The target is the DUF3152 domain-containing protein from Streptomyces.

Target sequence: MPASGPGTFTVARAGVTKSGKGEPYRVEVEDGIGVDPDRAAEDIAAILADPRGWSHGGERSFRQVTDKSAGLVVKIGTAATTDRLCGAYGLKTRGEVNCRGGEQVMVNLKRWQLGSPQFDGPVAEYRALIINHEVGHWLGRGHETCPGKGRPAPAMMQQIDGLKGCVANAWPYDAKGRYLGGPKVP

Starting binder sequence: MITLRYGRIDVVILDGSADVKSDQGEFLAPAPLDGDESDEEIIRQAVRVLRLQFRNSPLRAFVERLLQ

In silico complex, binder last:
């Protein structure tokens, strides 16, 4: 897994729809990093469409596009490229984490491929947490923390920093459509 | 929880995370924390993040007014 790359990106085409409703988004993958853009876009589409995610049973929807109409751009890049892109928004990712900057979600390849030691679950679930957390910021949501021991960690919790007694969880909503939140002080 | 006020923004610190909000409670951006910053350093970082996050936004002027 490369720690750096050329900083050039390929736009994914998988899952593109010509019409329909939904927030237009685009998926880009840094060239030469060993991630297939179309495969990544399929995974991201499935996460965004899951009723436990921000779609919340159709309350919100997402539509993959390939052009500048995208109001959300999900990028998967090396740790070094992620640090540079996030740094342009004043954020410190330190080679380890993801970020949301402006309309862009920047996914660190290290997290995408390896998950996190603090997240006791399959890497596919950690990928869901990445997308839900950063898209949550894009939707205007701030950070949350653990609501209590044994409770699901909110998707807006920084779970890479530890679970504080919560159970690892990737999803903003449960199967019944209830929000899986924690303390957020206005 | 600790809230740092600057102009018309609040920097809300909870469990090692910092969120920057307007004085109306709107989430604007996260702010970086290393864990040993002074309050002044945290505010400077929050202001920097806001300016960068909104530099190309139609909300840029609104955000700048919050910082005055």
């Amino acid at each position: 897994m490369p720690a750096s790359g050329p900083g050039t990106f390929t736009v994914a085409r998988a899952g593109v729809t010509k019409s329909g409703k939904g927030e237009p988004y685009r998926v880009e993958v840094e060239d030469g990093i060993g991630v297939d853009p179309d495969r990544a876009a399929e995974d991201i589409a499935a996460i965004l469409a899951d009723p436990r995610g921000w779609s919340h049973g159709g309350e919100r929807s997402f539509r993959q596009v390939t052009d500048k109409s995208a109001g959300l751009v999900v990028k998967i890049g090396t740790a070094a490229t992620t640090d540079r892109l996030c740094g342009a928004y004043g954020l410190k990712t330190r080679g380890e984490v993801n970020c949301r900057g402006g309309e862009q979600v920047m996914v660190n390849l290290k997290r995408w491929q390896l998950g996190s030691p603090q997240f006791d679950g399959p890497v596919a679930e950690y990928r869901a947490l990445i997308i839900n957390h950063e898209v949550g910021h894009w939707l205007g949501r701030g950070h949350e923390t653990c609501p209590g021991k044994g409770r699901p960690a909110p998707a807006m919790m920084q779970q890479i920093d530890g679970l504080k007694g919560c159970v690892a969880n990737a999803w903003p909503y449960d199967a019944k459509g209830r929000y899986l939140g924690g303390p957020k002080v206005p | 929880m600790i809230t740092l006020r600057y102009g018309r923004i609040d920097v809300v610190i909870l469990d090692g995370s910092a969120d920057v909000k307007s004085d109306q409670g709107e989430f604007l951006a996260p702010a970086p924390l290393d864990g040993d910053e002074s309050d002044e350093e945290i505010i400077r970082q929050a202001v920097r993040v806001l300016r960068l996050q909104f530099r190309n936004s139609p909300l840029r002027a609104f955000v700048e007014r919050l910082l005055q």

Every structure and binding effect that follows was computed, and however plausible, none was measured.

## Variant 1: P30E/A31F

We begin with P30E/A31F, which was predicted to bind much more tightly than the starting design. On the binder's fourth strand, P30 had only grazed the target's L91 and H143. The glutamate lay against target H137 and H143, despite the like charge of target E134 nearby, while F31 brushed L91. Better contact with the histidines may have helped, but the mutations were not separated. This variant became the parent, the design to beat.

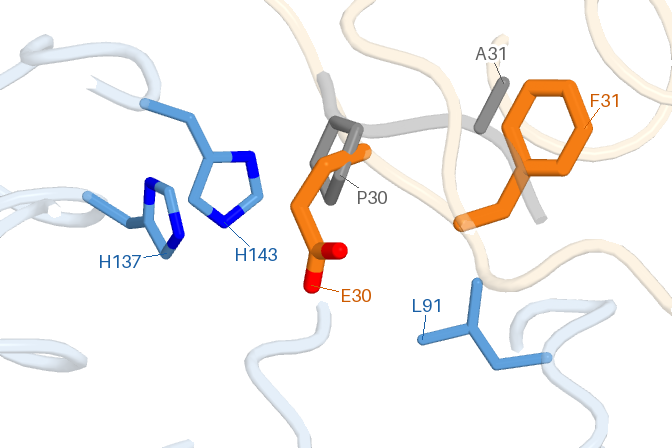
P30E/A31F beside target L91, H137 and H143, with old side chains gray, new ones orange and target residues blue. In every panel, a dashed line is a polar contact in that particular model; the text follows the consensus of the predictions, so the two can differ.

## Variant 2: F27Y/E30D/R48W

F27Y/E30D/R48W left predicted binding about the same. In a binder loop, Y27 kept the phenylalanine's contacts with target H137, G140, R141 and G142. Both Y27 and D30 formed hydrogen bonds to H137, and W48, like the arginine, only skimmed target G90. The added bonds brought no net benefit, and the parent stayed.

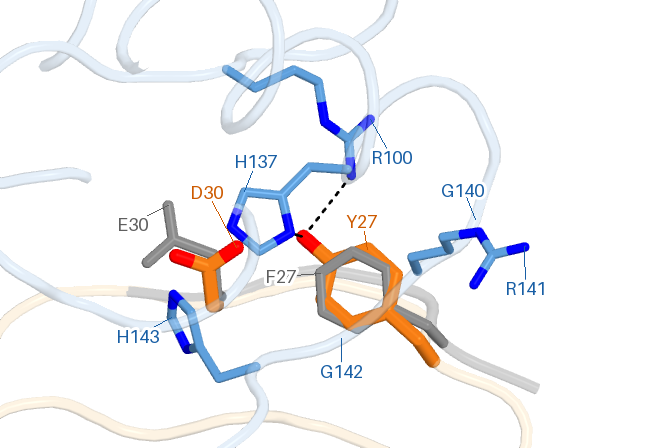
F27Y/E30D with target H137 and G140 through H143.

## Variant 3: M1Q/E30Q/V49I

Next came M1Q/E30Q/V49I, predicted to bind far more weakly. In the parent, M1 had touched target V185 and P186, E30 the histidines, and V49, on the first helix, target G90 and L91. The variant could not be placed reliably on the target, so we cannot say which contact suffered.

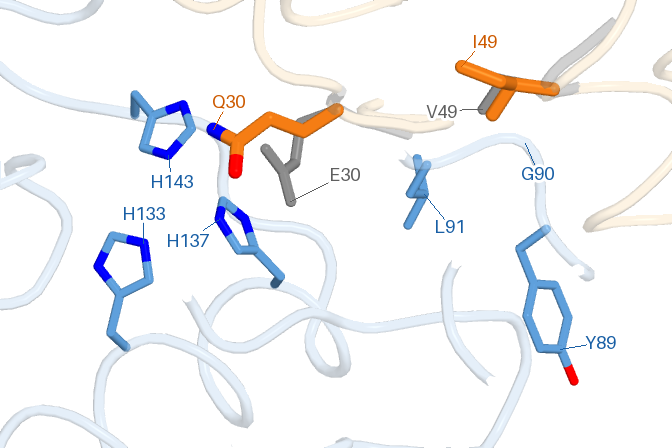
E30Q/V49I laid onto the parent's pose, near target G90, L91, H137 and H143.

## Variant 4: L14M

With L14M, predicted binding was essentially unchanged. On the binder's second strand, methionine kept the leucine's contact with target V185 and also reached H143. Either hydrophobic side chain seemed to serve, and the leucine was retained.

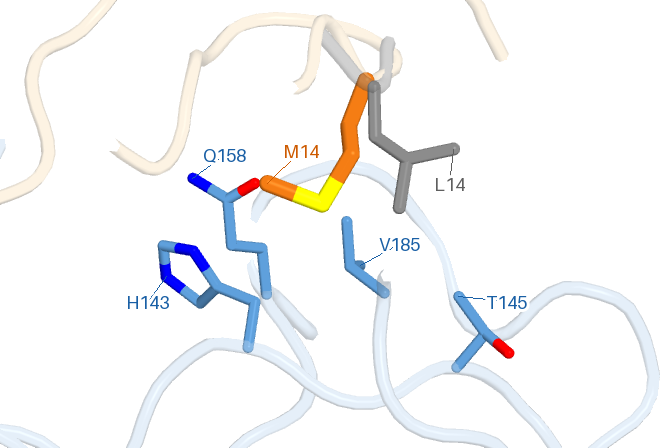
L14M near target H143, T145 and V185.

## Variant 5: K21M

K21M also made little difference to predicted binding. The lysine, on the binder's third strand, had hydrogen-bonded to the backbone of target V185, whereas methionine made no lasting contact. That bond was apparently dispensable, though the mutation was not kept.

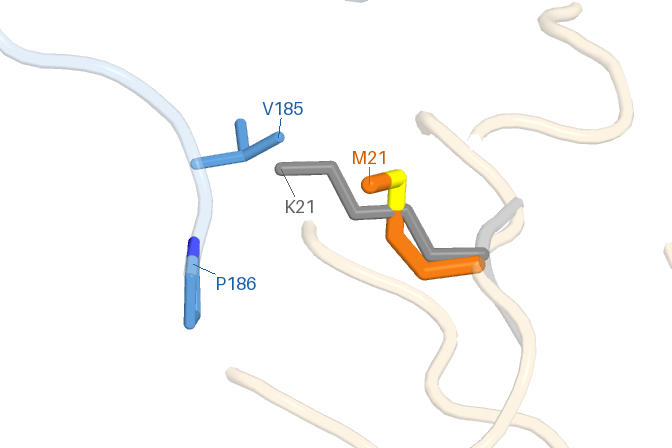
K21M beside target V185 and P186.

## Variant 6: L14E/Q53N

L14E/Q53N was predicted to bind more weakly. Q53, on the binder's first helix, had hydrogen-bonded to the backbone of target R100 and G102. Asparagine, one carbon shorter, held G102 but lost the R100 bond and a contact with target Y89. Meanwhile E14 put a charge against the target's nonpolar V185. Either could have caused the drop.

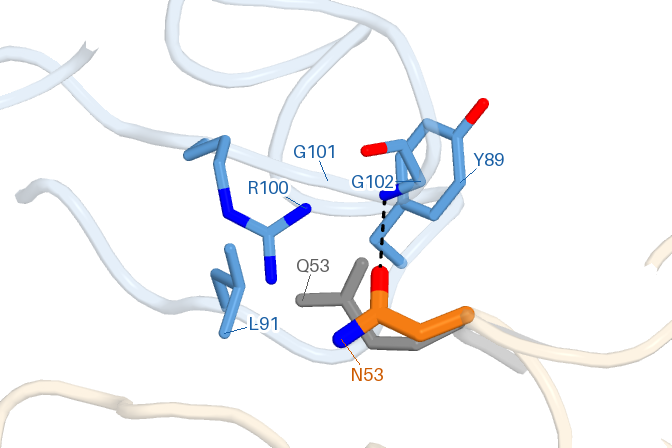
Q53N with target Y89, R100, G101 and G102.

## Variant 7: P32F

The single mutation P32F was predicted to bind more tightly. On the fourth strand, proline had rested against target L91 and K92, and phenylalanine reached target V97 instead. A large ring meeting a nonpolar side chain plausibly explained the gain. Other contacts shifted too: binder F27 met target H143, and E30 hydrogen-bonded to target Q158. This became the parent.

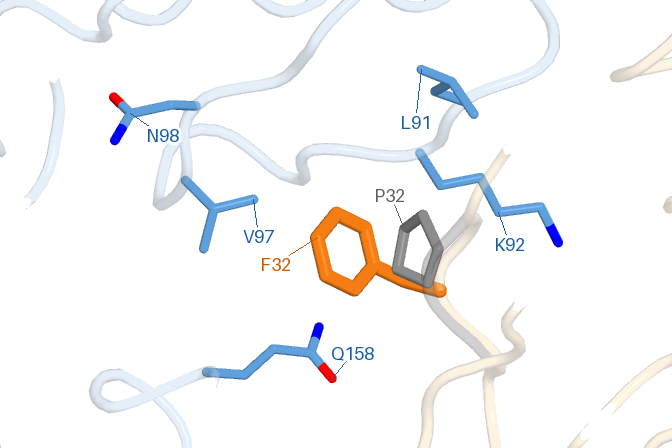
P32F among target L91, K92 and V97.

## Variant 8: R48E/L52E/Q53N

For R48E/L52E/Q53N, all on the first helix, the prediction was much weaker binding. R48 had been peripheral, but L52 had leaned on target Y89, and Q53 had bonded to the target's backbone. No dependable complex emerged. Charging a hydrophobic contact and shortening the glutamine were both plausible causes.

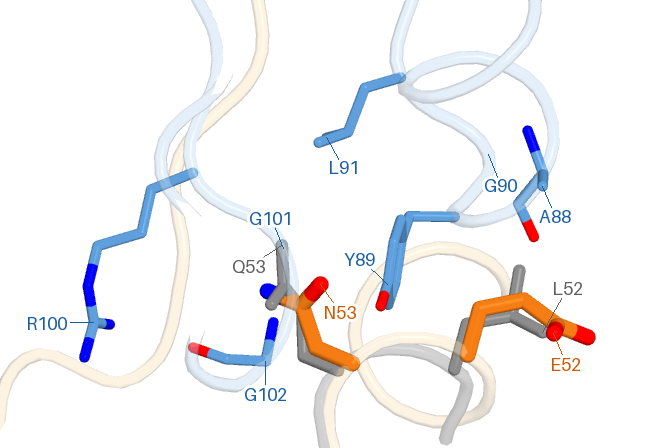
L52E/Q53N near target Y89 and R100 through G102.

## Variant 9: V12S/L52W

V12S/L52W was predicted to bind far more weakly than the parent. V12, on the second strand, had touched target V185, and L52 had touched Y89. Serine offers less nonpolar surface and tryptophan needs more room, but with the variant's placement uncertain, these remained guesses.

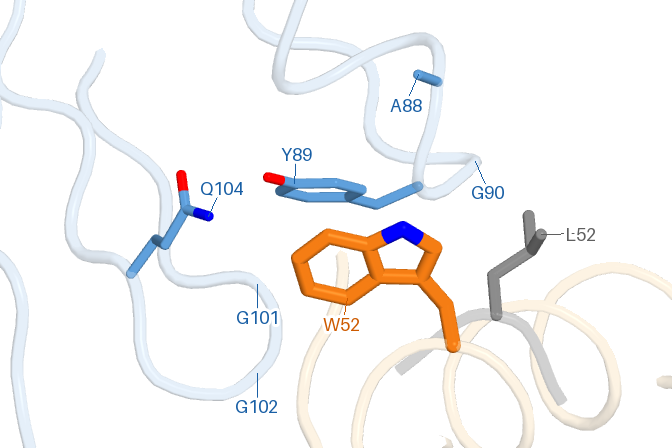
L52W beside target A88, Y89 and G90.

## Variant 10: L14M/N56D/L59R

L14M/N56D/L59R was predicted to bind more tightly. M14 settled against target V185, which leucine had only grazed in this parent. Binder positions 56, in a loop, and 59, on the second helix, made no sustained target contact before or after. Since L14M alone had been neutral in an earlier parent, the contacts did not clearly explain the gain. All three mutations were carried forward.

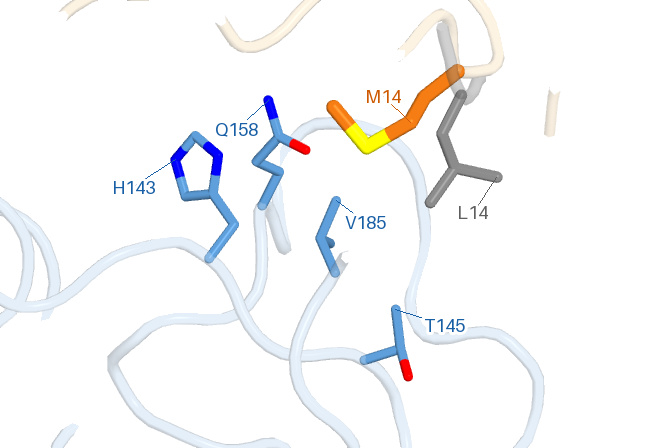
L14M with target H143, T145, Q158 and V185.

## Variant 11: F27L

With F27L, the binder was predicted to bind much more weakly. The ring had lain across target H137, G142 and H143; leucine touched H137 and G140 instead. Binder K21 also lost its hold on target V185 and P186, and a new salt bridge from E30 to target R100 did not compensate. Since tyrosine had been tolerated in variant 2, this site seemed to prefer a flat aromatic ring.

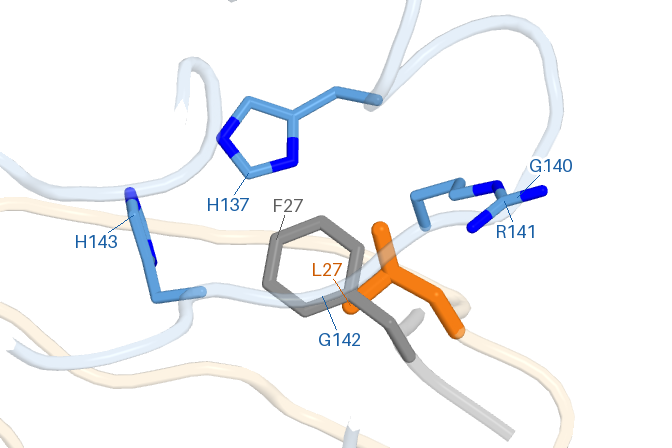
F27L against target H137 and G140 through H143.

## Variant 12: L52K

L52K, too, was predicted to bind far more weakly. Lysine still touched target Y89, as leucine had, so no lost contact explained the result. Perhaps its flexible, charged side chain covered the tyrosine less well, or paid a price for shedding water.

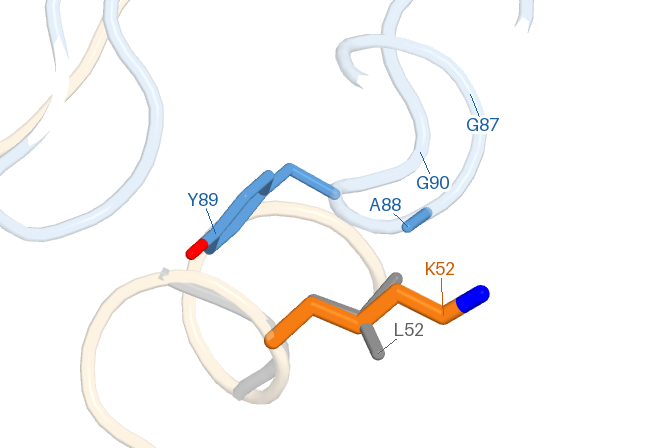
L52K beside target A88, Y89 and G90.

## Variant 13: F31L

Predicted binding held about level with F31L. Both side chains only brushed target L91, suggesting that an aromatic ring was unnecessary here. The hydrogen bond from binder E30 to target Q158 disappeared, among other shifts, at no net cost. The parent kept F31.

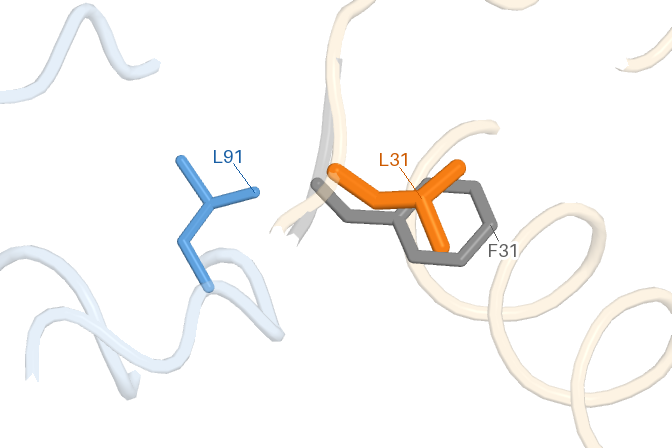
F31L next to target L91.

## Variant 14: V49F

V49F was predicted to bind much more weakly. Valine had fitted against target G90 and L91, and the variant had no trustworthy position on the target. The ring may have been too bulky where the helix ran close to this target loop, which would also fit the result for the variant containing V49I.

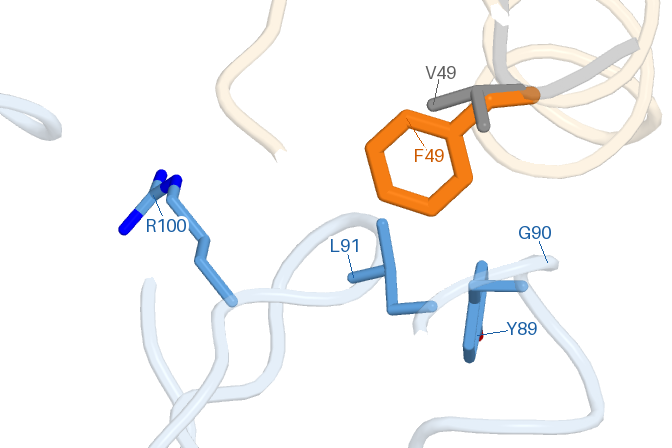
V49F laid onto the parent's pose, near target Y89, G90, L91 and R100.

## Variant 15: D10Y/F32V/R55P

For D10Y/F32V/R55P, predicted binding was far weaker. F32 had contacted target T93 and V97, while valine merely grazed K92. Binder position 10 stayed clear of the target, P55 gave up a faint contact with target A88, and binder S17 lost its hydrogen bond to target Q158. Losing the ring was a likely contributor, given variant 7, though the new proline could also have disturbed its loop.

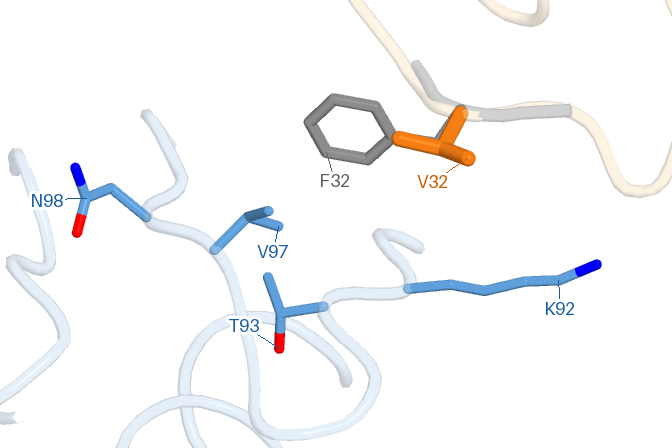
F32V near target K92, T93 and V97.

## Variant 16: D19E

The conservative mutation D19E was predicted to bind much more weakly. On the third strand, aspartate had touched and hydrogen-bonded to target H143. Glutamate did both and also bonded to that residue's backbone, so the contacts did not account for the loss. Its extra carbon may have made for a strained fit.

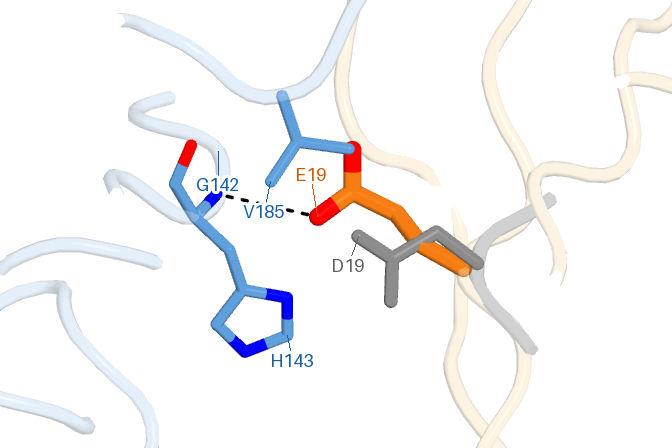
D19E with target G142, H143 and V185.

## Variant 17: M14E/Q53N

M14E/Q53N was predicted to bind far more weakly. E14 only skimmed target T145 and V185, giving up methionine's firmer contact with the valine. N53 again bonded to the backbone of target G102 but not R100. This echoed variant 6, and again the two effects could not be separated.

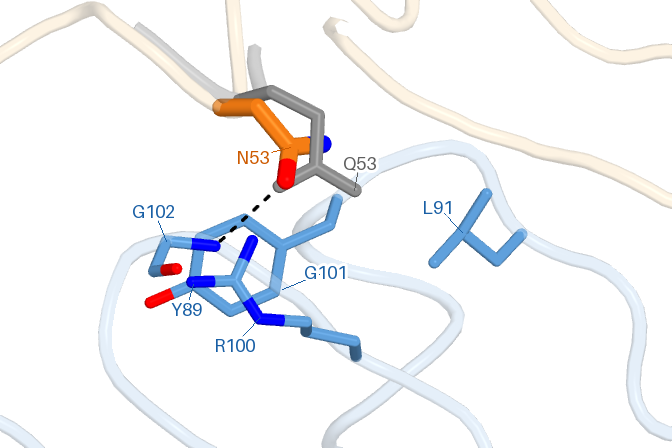
Q53N near target R100, G101 and G102.

## Variant 18: E30V/F31W/Q53N

For E30V/F31W/Q53N, much weaker binding was predicted. V30 still touched target H143 but could not hydrogen-bond to Q158, while W31 made fuller contact with target L91. N53 traded the backbone bond to target R100 for one to Y89. Every variant containing Q53N fared worse, although none tested it alone.

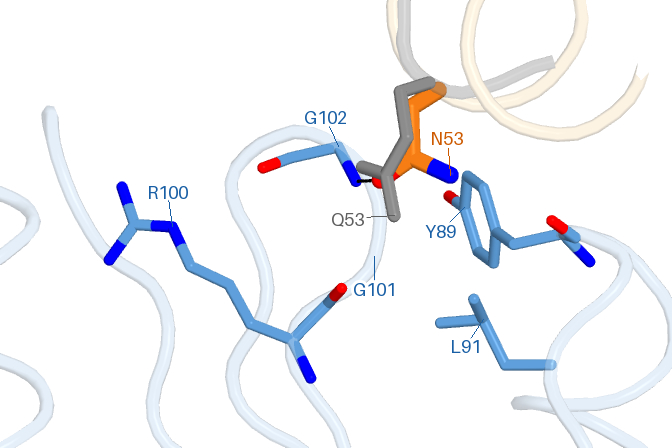
Q53N beside target Y89, L91 and R100 through G102.

## What this target wants

The best design was variant 10, carrying L14M/P30E/A31F/P32F/N56D/L59R. It was predicted to bind much more tightly than the starting design, with a confidently modelled interface.

Final binder sequence: MITLRYGRIDVVIMDGSADVKSDQGEFLAEFFLDGDESDEEIIRQAVRVLRLQFRDSPRRAFVERLLQ

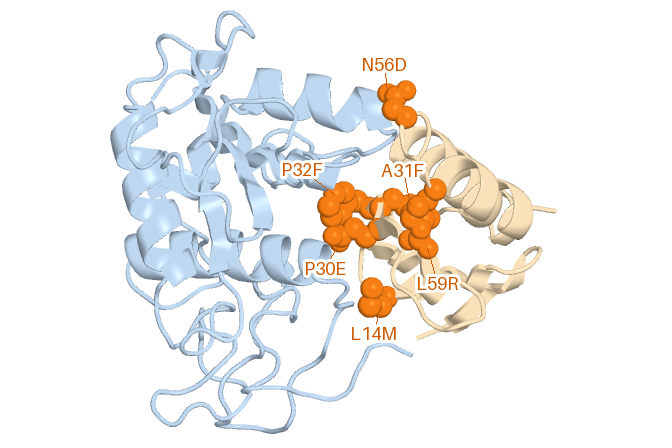
The final complex, with the target pale blue, the binder pale orange and side chains that differ from the start shown as orange spheres.

So what did the predictions favor? Around target H137, G142 and H143, they favored an aromatic ring at binder position 27, aspartate at 19 and glutamate at 30, where aspartate also appeared tolerable. Against target T93 and V97, they favored phenylalanine at 32. On the first helix, they favored a small valine at 49 against target G90 and L91, and leucine at 52 against Y89. Glutamine at 53 was long enough to reach the backbone of both target R100 and G102, though its case rested on combined mutations, as did the case for nonpolar residues at binder 12 and 14 near target V185.

Binder S17 kept its hydrogen bond to target Q158, and D34 its salt bridges to target K92 and R94, but neither was mutated. Binder positions 21 and 31 were forgiving in the substitutions tried.

The clearest things to avoid, by these predictions, were removing the ring at 27, lengthening the acid at 19, adding bulk at 49 and putting a charge at 52. Extra hydrogen bonds did not reliably tighten predicted binding; side chains of suitable size and shape seemed to matter more.